The target is a cytoplasmic protein from Bacillus.

Target sequence: MGKFKKDQKVVALTFEGLTPCTIVRVGWIFITVQVEETKHLYSITKGKIVPLEEDKHYLLEECINEEGNFEIGDVFGIIDSSNLESVKKEFANNGEFEKKDGQYYTRLKTGSELLKQYFN

Starting binder sequence: PEEELKEELEILLKTPSPDPIELLRKSAIAFIKNGLAKEFVEIDEKYRLKDPEEQKEKERIIEEAKKYVN

Predicted structure:
Amino acid sequence: MGKFKKDQKVVALTFEGLTPCTIVRVGWIFITVQVEETKHLYSITKGKIVPLEEDKHYLLEECINEEGNFEIGDVFGIIDSSNLESVKKEFANNGEFEKKDGQYYTRLKTGSELLKQYFN
Amino acid sequence: PEEELKEELEILLKTPSPDPIELLRKSAIAFIKNGLAKEFVEIDEKYRLKDPEEQKEKERIIEEAKKYVN
């Protein structure tokens, strides 16, 4: 079962919100992650972790913080290959849209794009 | 698995967690299933949680685990 591994890049729910993290330890009971930006460590369950895989497509929410940088607001799901063209067609017809309060954007991004954007 | 579980519990008690009680309950189950209830109690008693309500719940978890010692 190739679930989670040390050094794997993920998006994880911590006290700092839903944020880019790197797995530093996979335990018997929980996973320890390090927030990419702050380097703070957290112990969390697998249910709070979304793995970032280069070839997967992610439907997510981003927002612009006070510094003008994008942050992840939510991850709505991983788009299965059977549904990908339908979702892309909706995006092409509707474009990006504000979802709430003007600074939130719904995005369709690959894991490769997310890895480049949020990890060094 | 005894040393790995003990190390993992030590990490839990030293690292912030959004819900440490959920993880402590899971830890208690794993320790009890492996015949390590005594070790679970001994390790947990070395540390206190900062939030008083969480500490009270941790103490309840410890008391339940004591029923499985020996």
């Amino acid at each position: 079962m190739g679930k989670f591994k040390k050094d794997q890049k993920v998006v994880a729910l911590t006290f700092e919100g839903l944020t880019p993290c790197t797995i530093v330890r996979v335990g018997w009971i929980f996973i320890t992650v390090q927030v990419e930006e702050t380097k703070h460590l957290y112990s969390i369950t697998k249910g709070k972790i979304v793995p970032l895989e280069e070839d997967k497509h992610y439907l997510l929410e981003e927002c612009i913080n006070e510094e003008g940088n994008f942050e992840i607001g939510d991850v709505f799901g991983i788009i299965d290959s059977s549904n990908l063209e339908s979702v892309k067609k909706e995006f092409a017809n509707n474009g990006e849209f504000e979802k709430k309060d003007g600074q939130y954007y719904t995005r369709l991004k690959t894991g490769s794009e997310l890895l480049k954007q949020y990890f060094n | 698995p005894e040393e790995e579980l003990k190390e993992e519990l030590e990490i839990l008690l030293k690292t912030p967690s959004p819900d440490p009680i959920e993880l402590l309950r899971k830890s208690a189950i794993a320790f009890i299933k492996n015949g390590l209830a005594k070790e679970f109690v001994e390790i947990d008693e070395k540390y206190r949680l900062k939030d008083p309500e969480e500490q009270k719940e941790k103490e309840r978890i410890i008391e339940e685990a004591k029923k499985y010692v020996n």

None of these binders has been made or tested; all structures and binding effects are predictions.

## Step 1: positions 1, 7 and 8

P1V+E7L+E8L is predicted to reduce binding greatly relative to the starting binder, which remains the template (the best design so far). In the binder, P1 rests against target W28, E7 forms a salt bridge with target R25, and E8 hydrogen-bonds to the backbone of the target's W28–F30 loop. Leucine can supply neither polar interaction, a likely cost, though the substitutions cannot be judged separately.

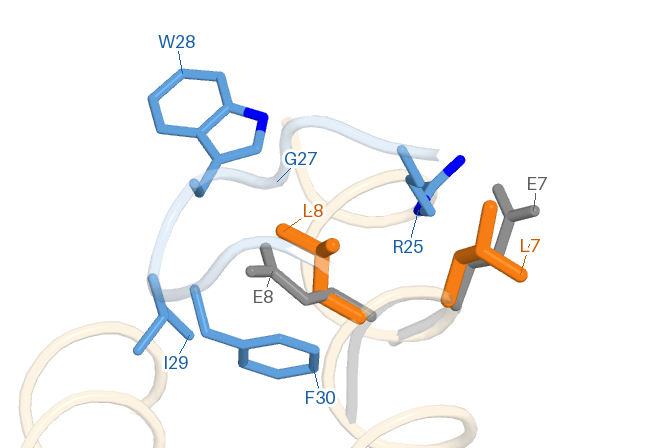
E7L and E8L overlaid on the template's pose near target R25 and G27–F30, with old side chains gray, new ones orange and target residues blue. These views use one predicted model apiece and draw its polar contacts as dashes; the text follows the consensus of the predictions, so the two can differ.

## Step 2: positions 8 and 11

The sequence containing E8L+I11V binds far more loosely in the prediction and is discarded. Valine shortens the side chain lying against target R25 and F30. Binder E7 is intact this time, so suspicion falls on the recurring loss of E8's hydrogen bonds.

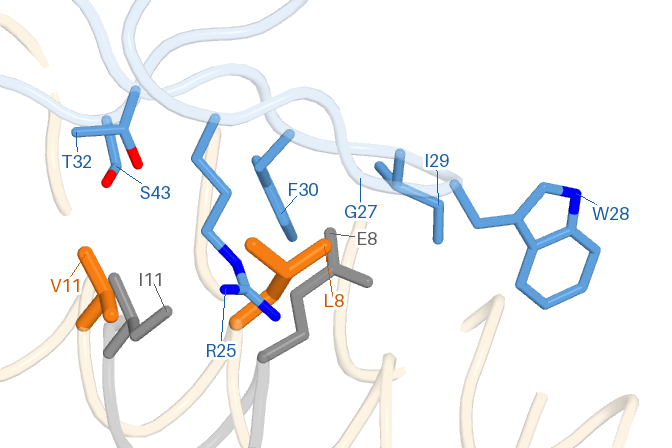
E8L and I11V with target R25, G27–F30 and T32.

## Step 3: position 18

Relative to the template, P18K gives a much poorer predicted binder. P18 sits in a binder loop against target T14, F15 and I44. Lysine replaces a compact ring with a flexible, charged chain, which may both loosen the loop and suit this largely nonpolar patch badly.

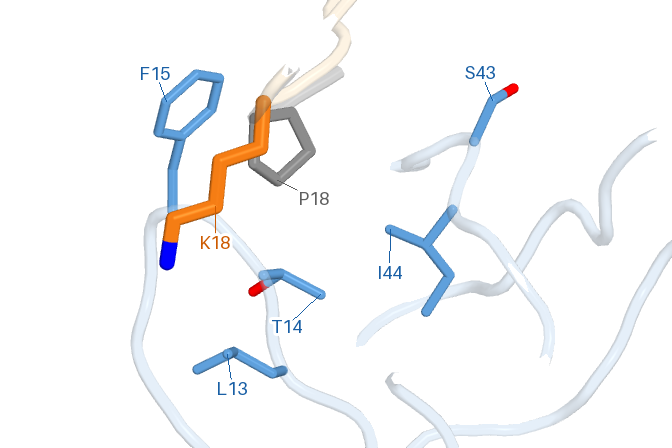
P18K with target L13–F15, S43 and I44.

## Step 4: position 5

With L5K, predicted binding goes down, and the template stands. L5, on the binder's first helix, lies against target W28 and I29. These hydrophobic side chains probably prefer leucine's branched hydrocarbon to a residue whose charged tip needs water.

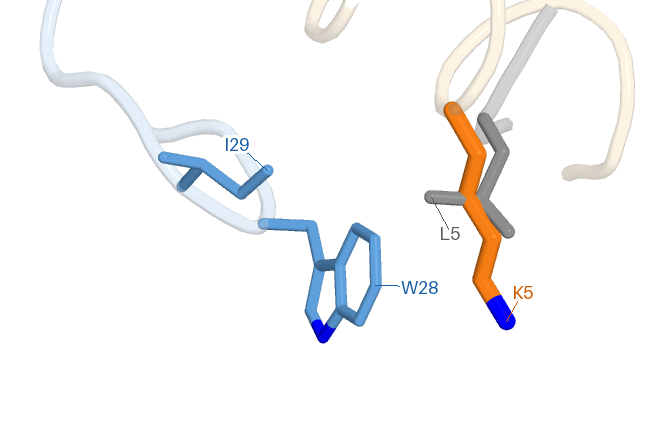
L5K with target W28 and I29.

## Step 5: positions 8 and 11

E8P+I11F makes the modelled interaction much weaker and is dropped. Proline removes the carboxylate that holds the target's W28–F30 backbone and tends to distort a helix. Phenylalanine may also crowd target R25 and F30, but no reliable bound structure emerges to show this.

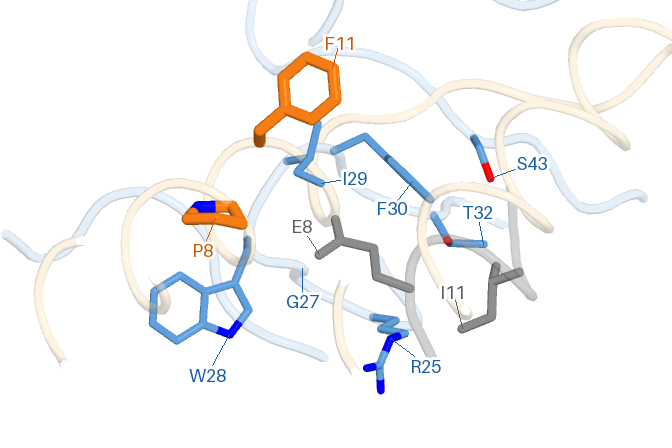
E8P and I11F overlaid on the template's pose near target R25 and G27–F30.

## Step 6: positions 7, 8 and 18

The prediction for E7D+E8D+P18D is a large drop in binding, leaving the template unchanged. Aspartate keeps glutamate's charge but is a methylene shorter, so it may fall short of target R25 and the loop backbone. A new charge replacing binder P18, beside target F15 and I44, could equally be responsible.

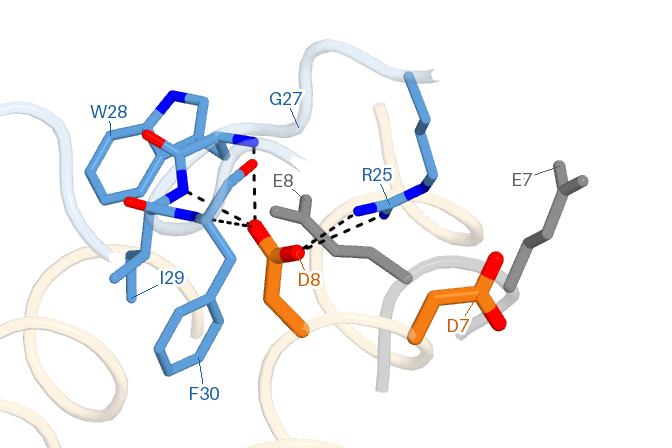
E7D and E8D with target R25 and G27–F30.

## Step 7: position 16

The sequence containing P16R is predicted to bind far more tightly and becomes the template. P16 lay against target F15 and Y42, with a backbone hydrogen bond to S43. Arginine gives up F15 but keeps that bond, and both packs against and hydrogen-bonds to target H40 and Y42.

It also adds a backbone hydrogen bond to target L41, plausibly because it has the amide hydrogen that proline lacks. Nearby, binder T15 gains a hydrogen bond to target S43, while some packing by binder T15, S17 and P18 is lost. Closer pairing with the target's strand probably outweighs these losses.

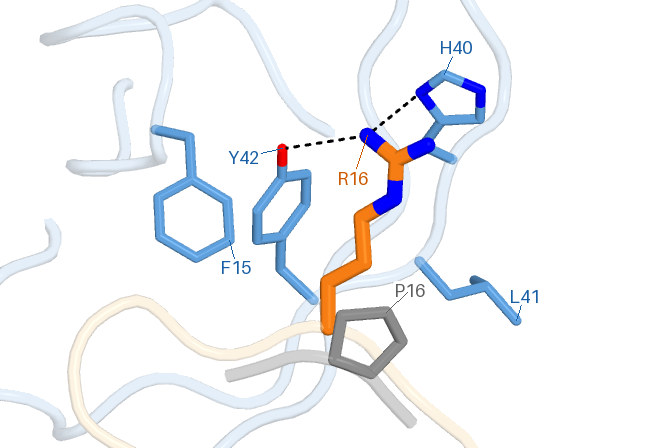
P16R with target F15, H40, L41 and Y42.

## Step 8: positions 18 and 23

Against the new template, P18Y+L23F yields a much poorer binder in the model and is set aside. Binder P18 touches target T14, and L23, on the second helix, meets target F30, S43 and T45. Either aromatic ring may be too bulky for its site.

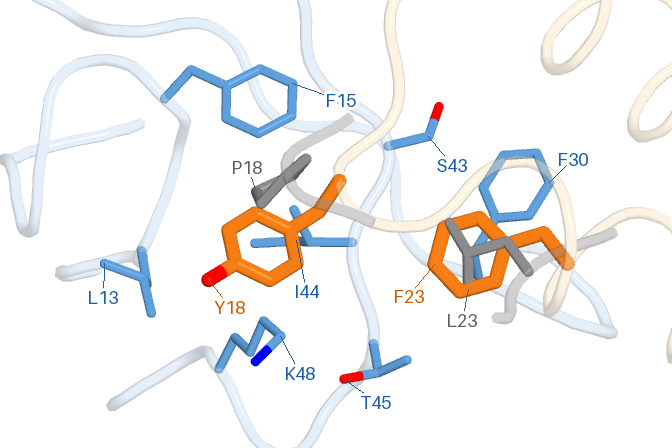
P18Y and L23F with target F15, F30 and S43–T45.

## Step 9: position 12

If L12Q is introduced, predicted binding falls steeply, so leucine stays. Binder L12 lies against target F30. Glutamine's polar amide is presumably a worse neighbor for that ring, and it may also disturb the binder's own packing.

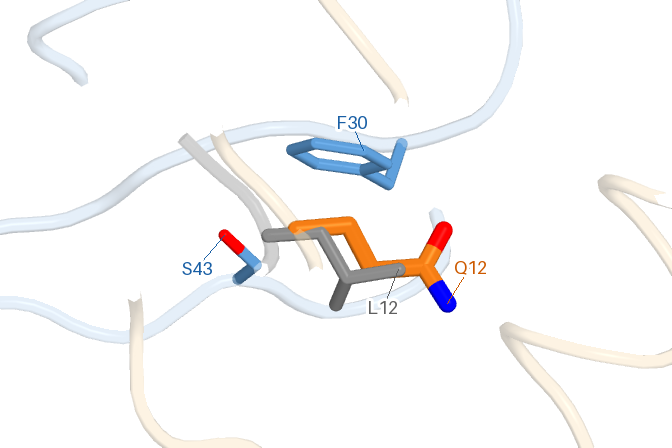
L12Q with target F30 and S43.

## Step 10: positions 4 and 23

E4A+L23M leaves the computed interaction much weaker and is not kept. Binder E4 lies against target W28 and hydrogen-bonds to it, which alanine's methyl cannot reproduce. Methionine keeps position 23 hydrophobic but changes the shape presented to target F30. Either could explain the loss.

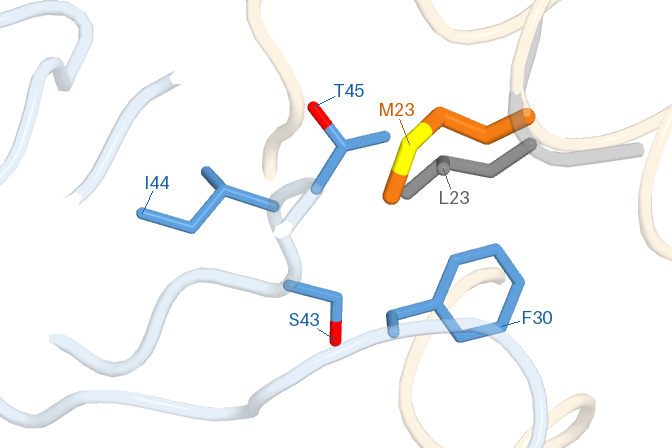
L23M with target F30 and S43–T45.

## Step 11: positions 11 and 23

I11T+L23I is predicted to enhance binding, and both substitutions enter the template. Threonine keeps I11's contacts with target R25 and T32, so a smaller, more polar residue can serve here. I23 retains target F30 and S43 while exchanging T45 for I44.

Binder T15 regains contact with target Y42, and R16 and P18 with target F15, although E7 stops packing against target R25. The binder's loop may be better seated, but neither substitution can take sole credit.

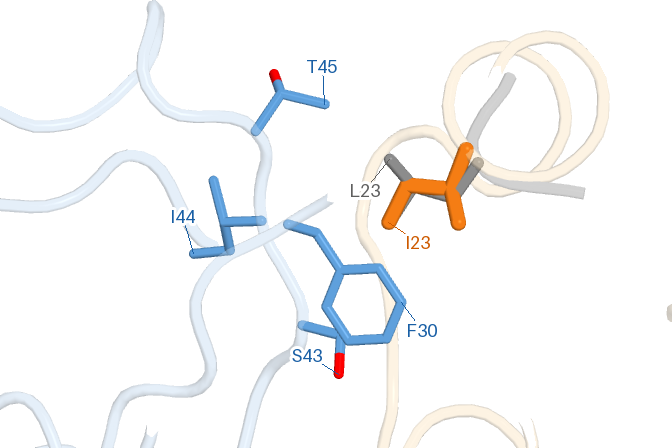
L23I with target F30 and S43–T45.

## Step 12: positions 17 and 27

The sequence containing S17Q+S27F is expected to bind much more loosely and is dropped. Binder S17 hydrogen-bonds to the backbone of target S43, while S27 only grazes target I29. Both replacements are considerably larger, so crowding is a reasonable guess.

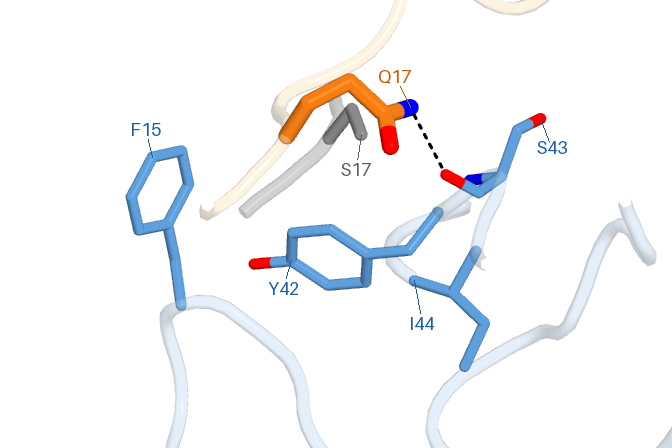
S17Q with target F15 and Y42–I44.

## Step 13: positions 17, 26 and 44

S17A+K26L+D44S makes a better predicted binder, and this becomes the template. A17 loses serine's hydrogen bond and merely brushes target F15 and S43, so that bond appears dispensable. L26, like the lysine before it, has only slight contact with target I29 and T45. Position 44, on the binder's third helix, makes no lasting target contact with either residue.

Elsewhere, binder R16 renews its hold on target H40 and P18 meets target Y42, while packing weakens between binder E4 and target W28 and between binder L12 and target F30. The contacts do not clearly explain the gain.

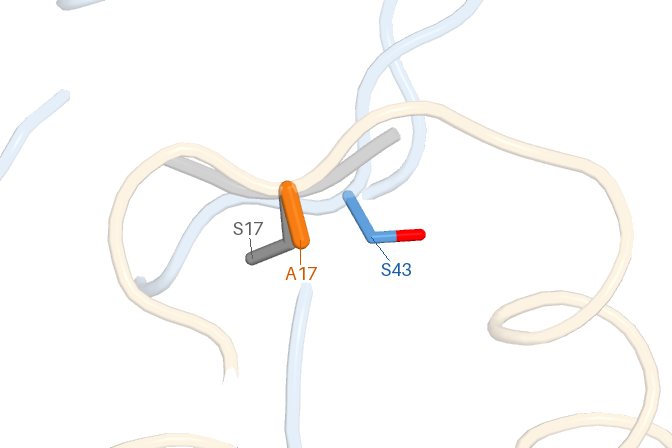
S17A with target S43.

## Step 14: positions 5, 16 and 23

With L5G+R16K+I23V, modelled binding goes down sharply, and the template is retained. Glycine removes the side chain covering target W28 and I29, and valine offers less surface to target F30. Lysine preserves R16's charge but lacks the flat guanidinium group suited to target H40 and Y42. Any of these changes may contribute.

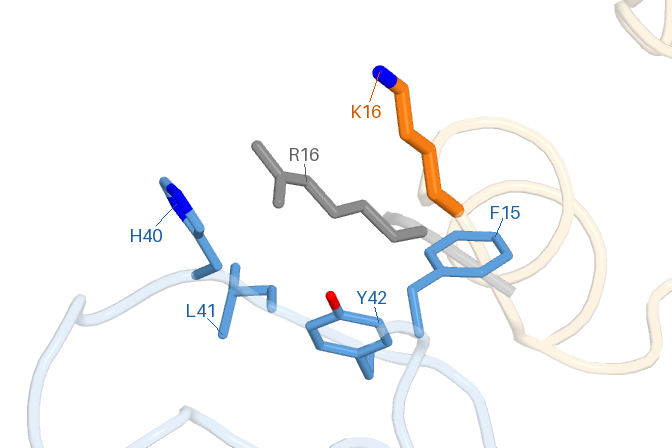
R16K overlaid on the template's pose near target F15 and H40–Y42.

## Step 15: position 12

L12T makes the predicted interaction far weaker and is discarded. Binder L12 now only skims target F30 and S43, so direct contacts hardly account for the size of the effect. Since glutamine also fares badly here, leucine may help hold the binder's helices in place.

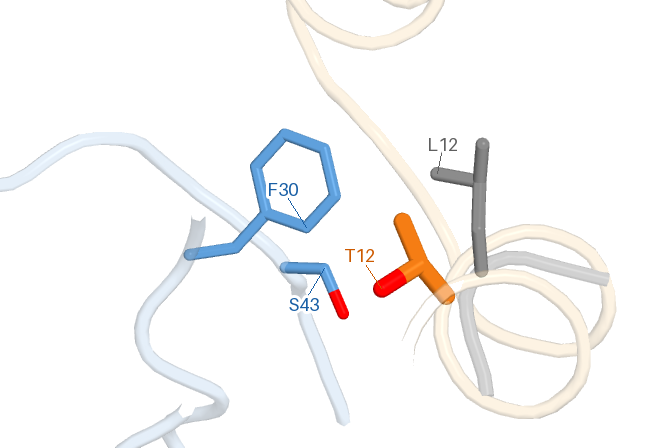
L12T with target F30 and S43.

## Step 16: positions 8 and 26

For E8Y+L26F, the prediction is greatly reduced binding, and the template stays. Binder E8 nestles against target R25 and G27–F30, accepting hydrogen bonds from the loop backbone, an arrangement tyrosine is unlikely to match. Binder L26 is marginal to the interface, though a bulkier ring there may add to the loss.

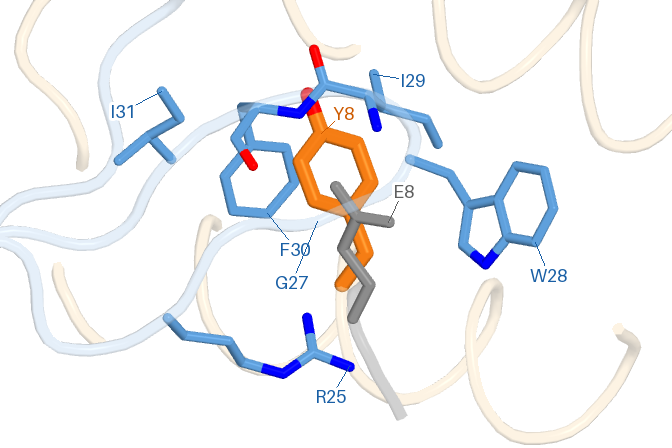
E8Y overlaid on the template's pose near target R25 and G27–I31.

## The resulting design

The best design comes from step 13 and carries I11T+P16R+S17A+L23I+K26L+D44S. It is predicted to bind far better than the starting binder, with a confidently modelled interface.

Final binder sequence: PEEELKEELETLLKTRAPDPIEILRLSAIAFIKNGLAKEFVEISEKYRLKDPEEQKEKERIIEEAKKYVN

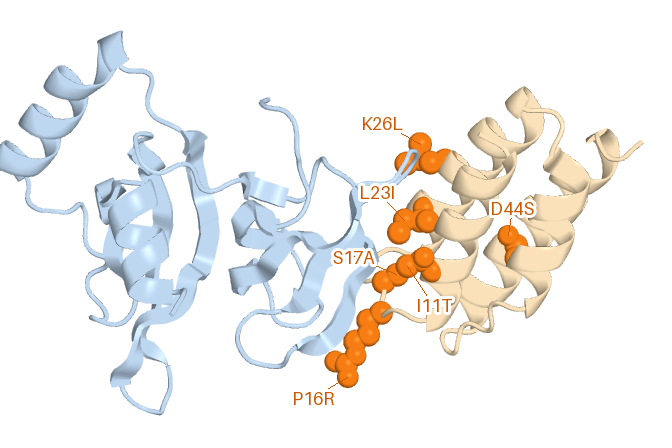
The final complex, with the target pale blue, the binder pale orange and side chains that differ from the start as orange spheres.

## What the target wants

At the target's W28–F30 loop, the predictions favor glutamate at binder position 8 to hydrogen-bond with the backbone. Every variant replacing it fares much worse, although each carries other substitutions too. Around it, binder E4 hydrogen-bonds to target W28, and hydrophobic L5, I23, A30 and F31 cover the loop's side chains.

Along the target's H40–I44 strand, they favor arginine at binder position 16, the clearest single gain, which combines backbone pairing with side-chain contacts to target H40 and Y42. Its binder neighbors are T15, a small residue at 17 and proline at 18. Binder E22 adds a hydrogen bond to target T45 and a salt bridge to target K48, though no step probes it.

The clearest things to avoid are lysine at binder positions 5 and 18 and polar replacements for L12. Larger side chains at positions 11, 17, 18, 23, 26 and 27 also appear disfavored, on the weaker evidence of combined substitutions.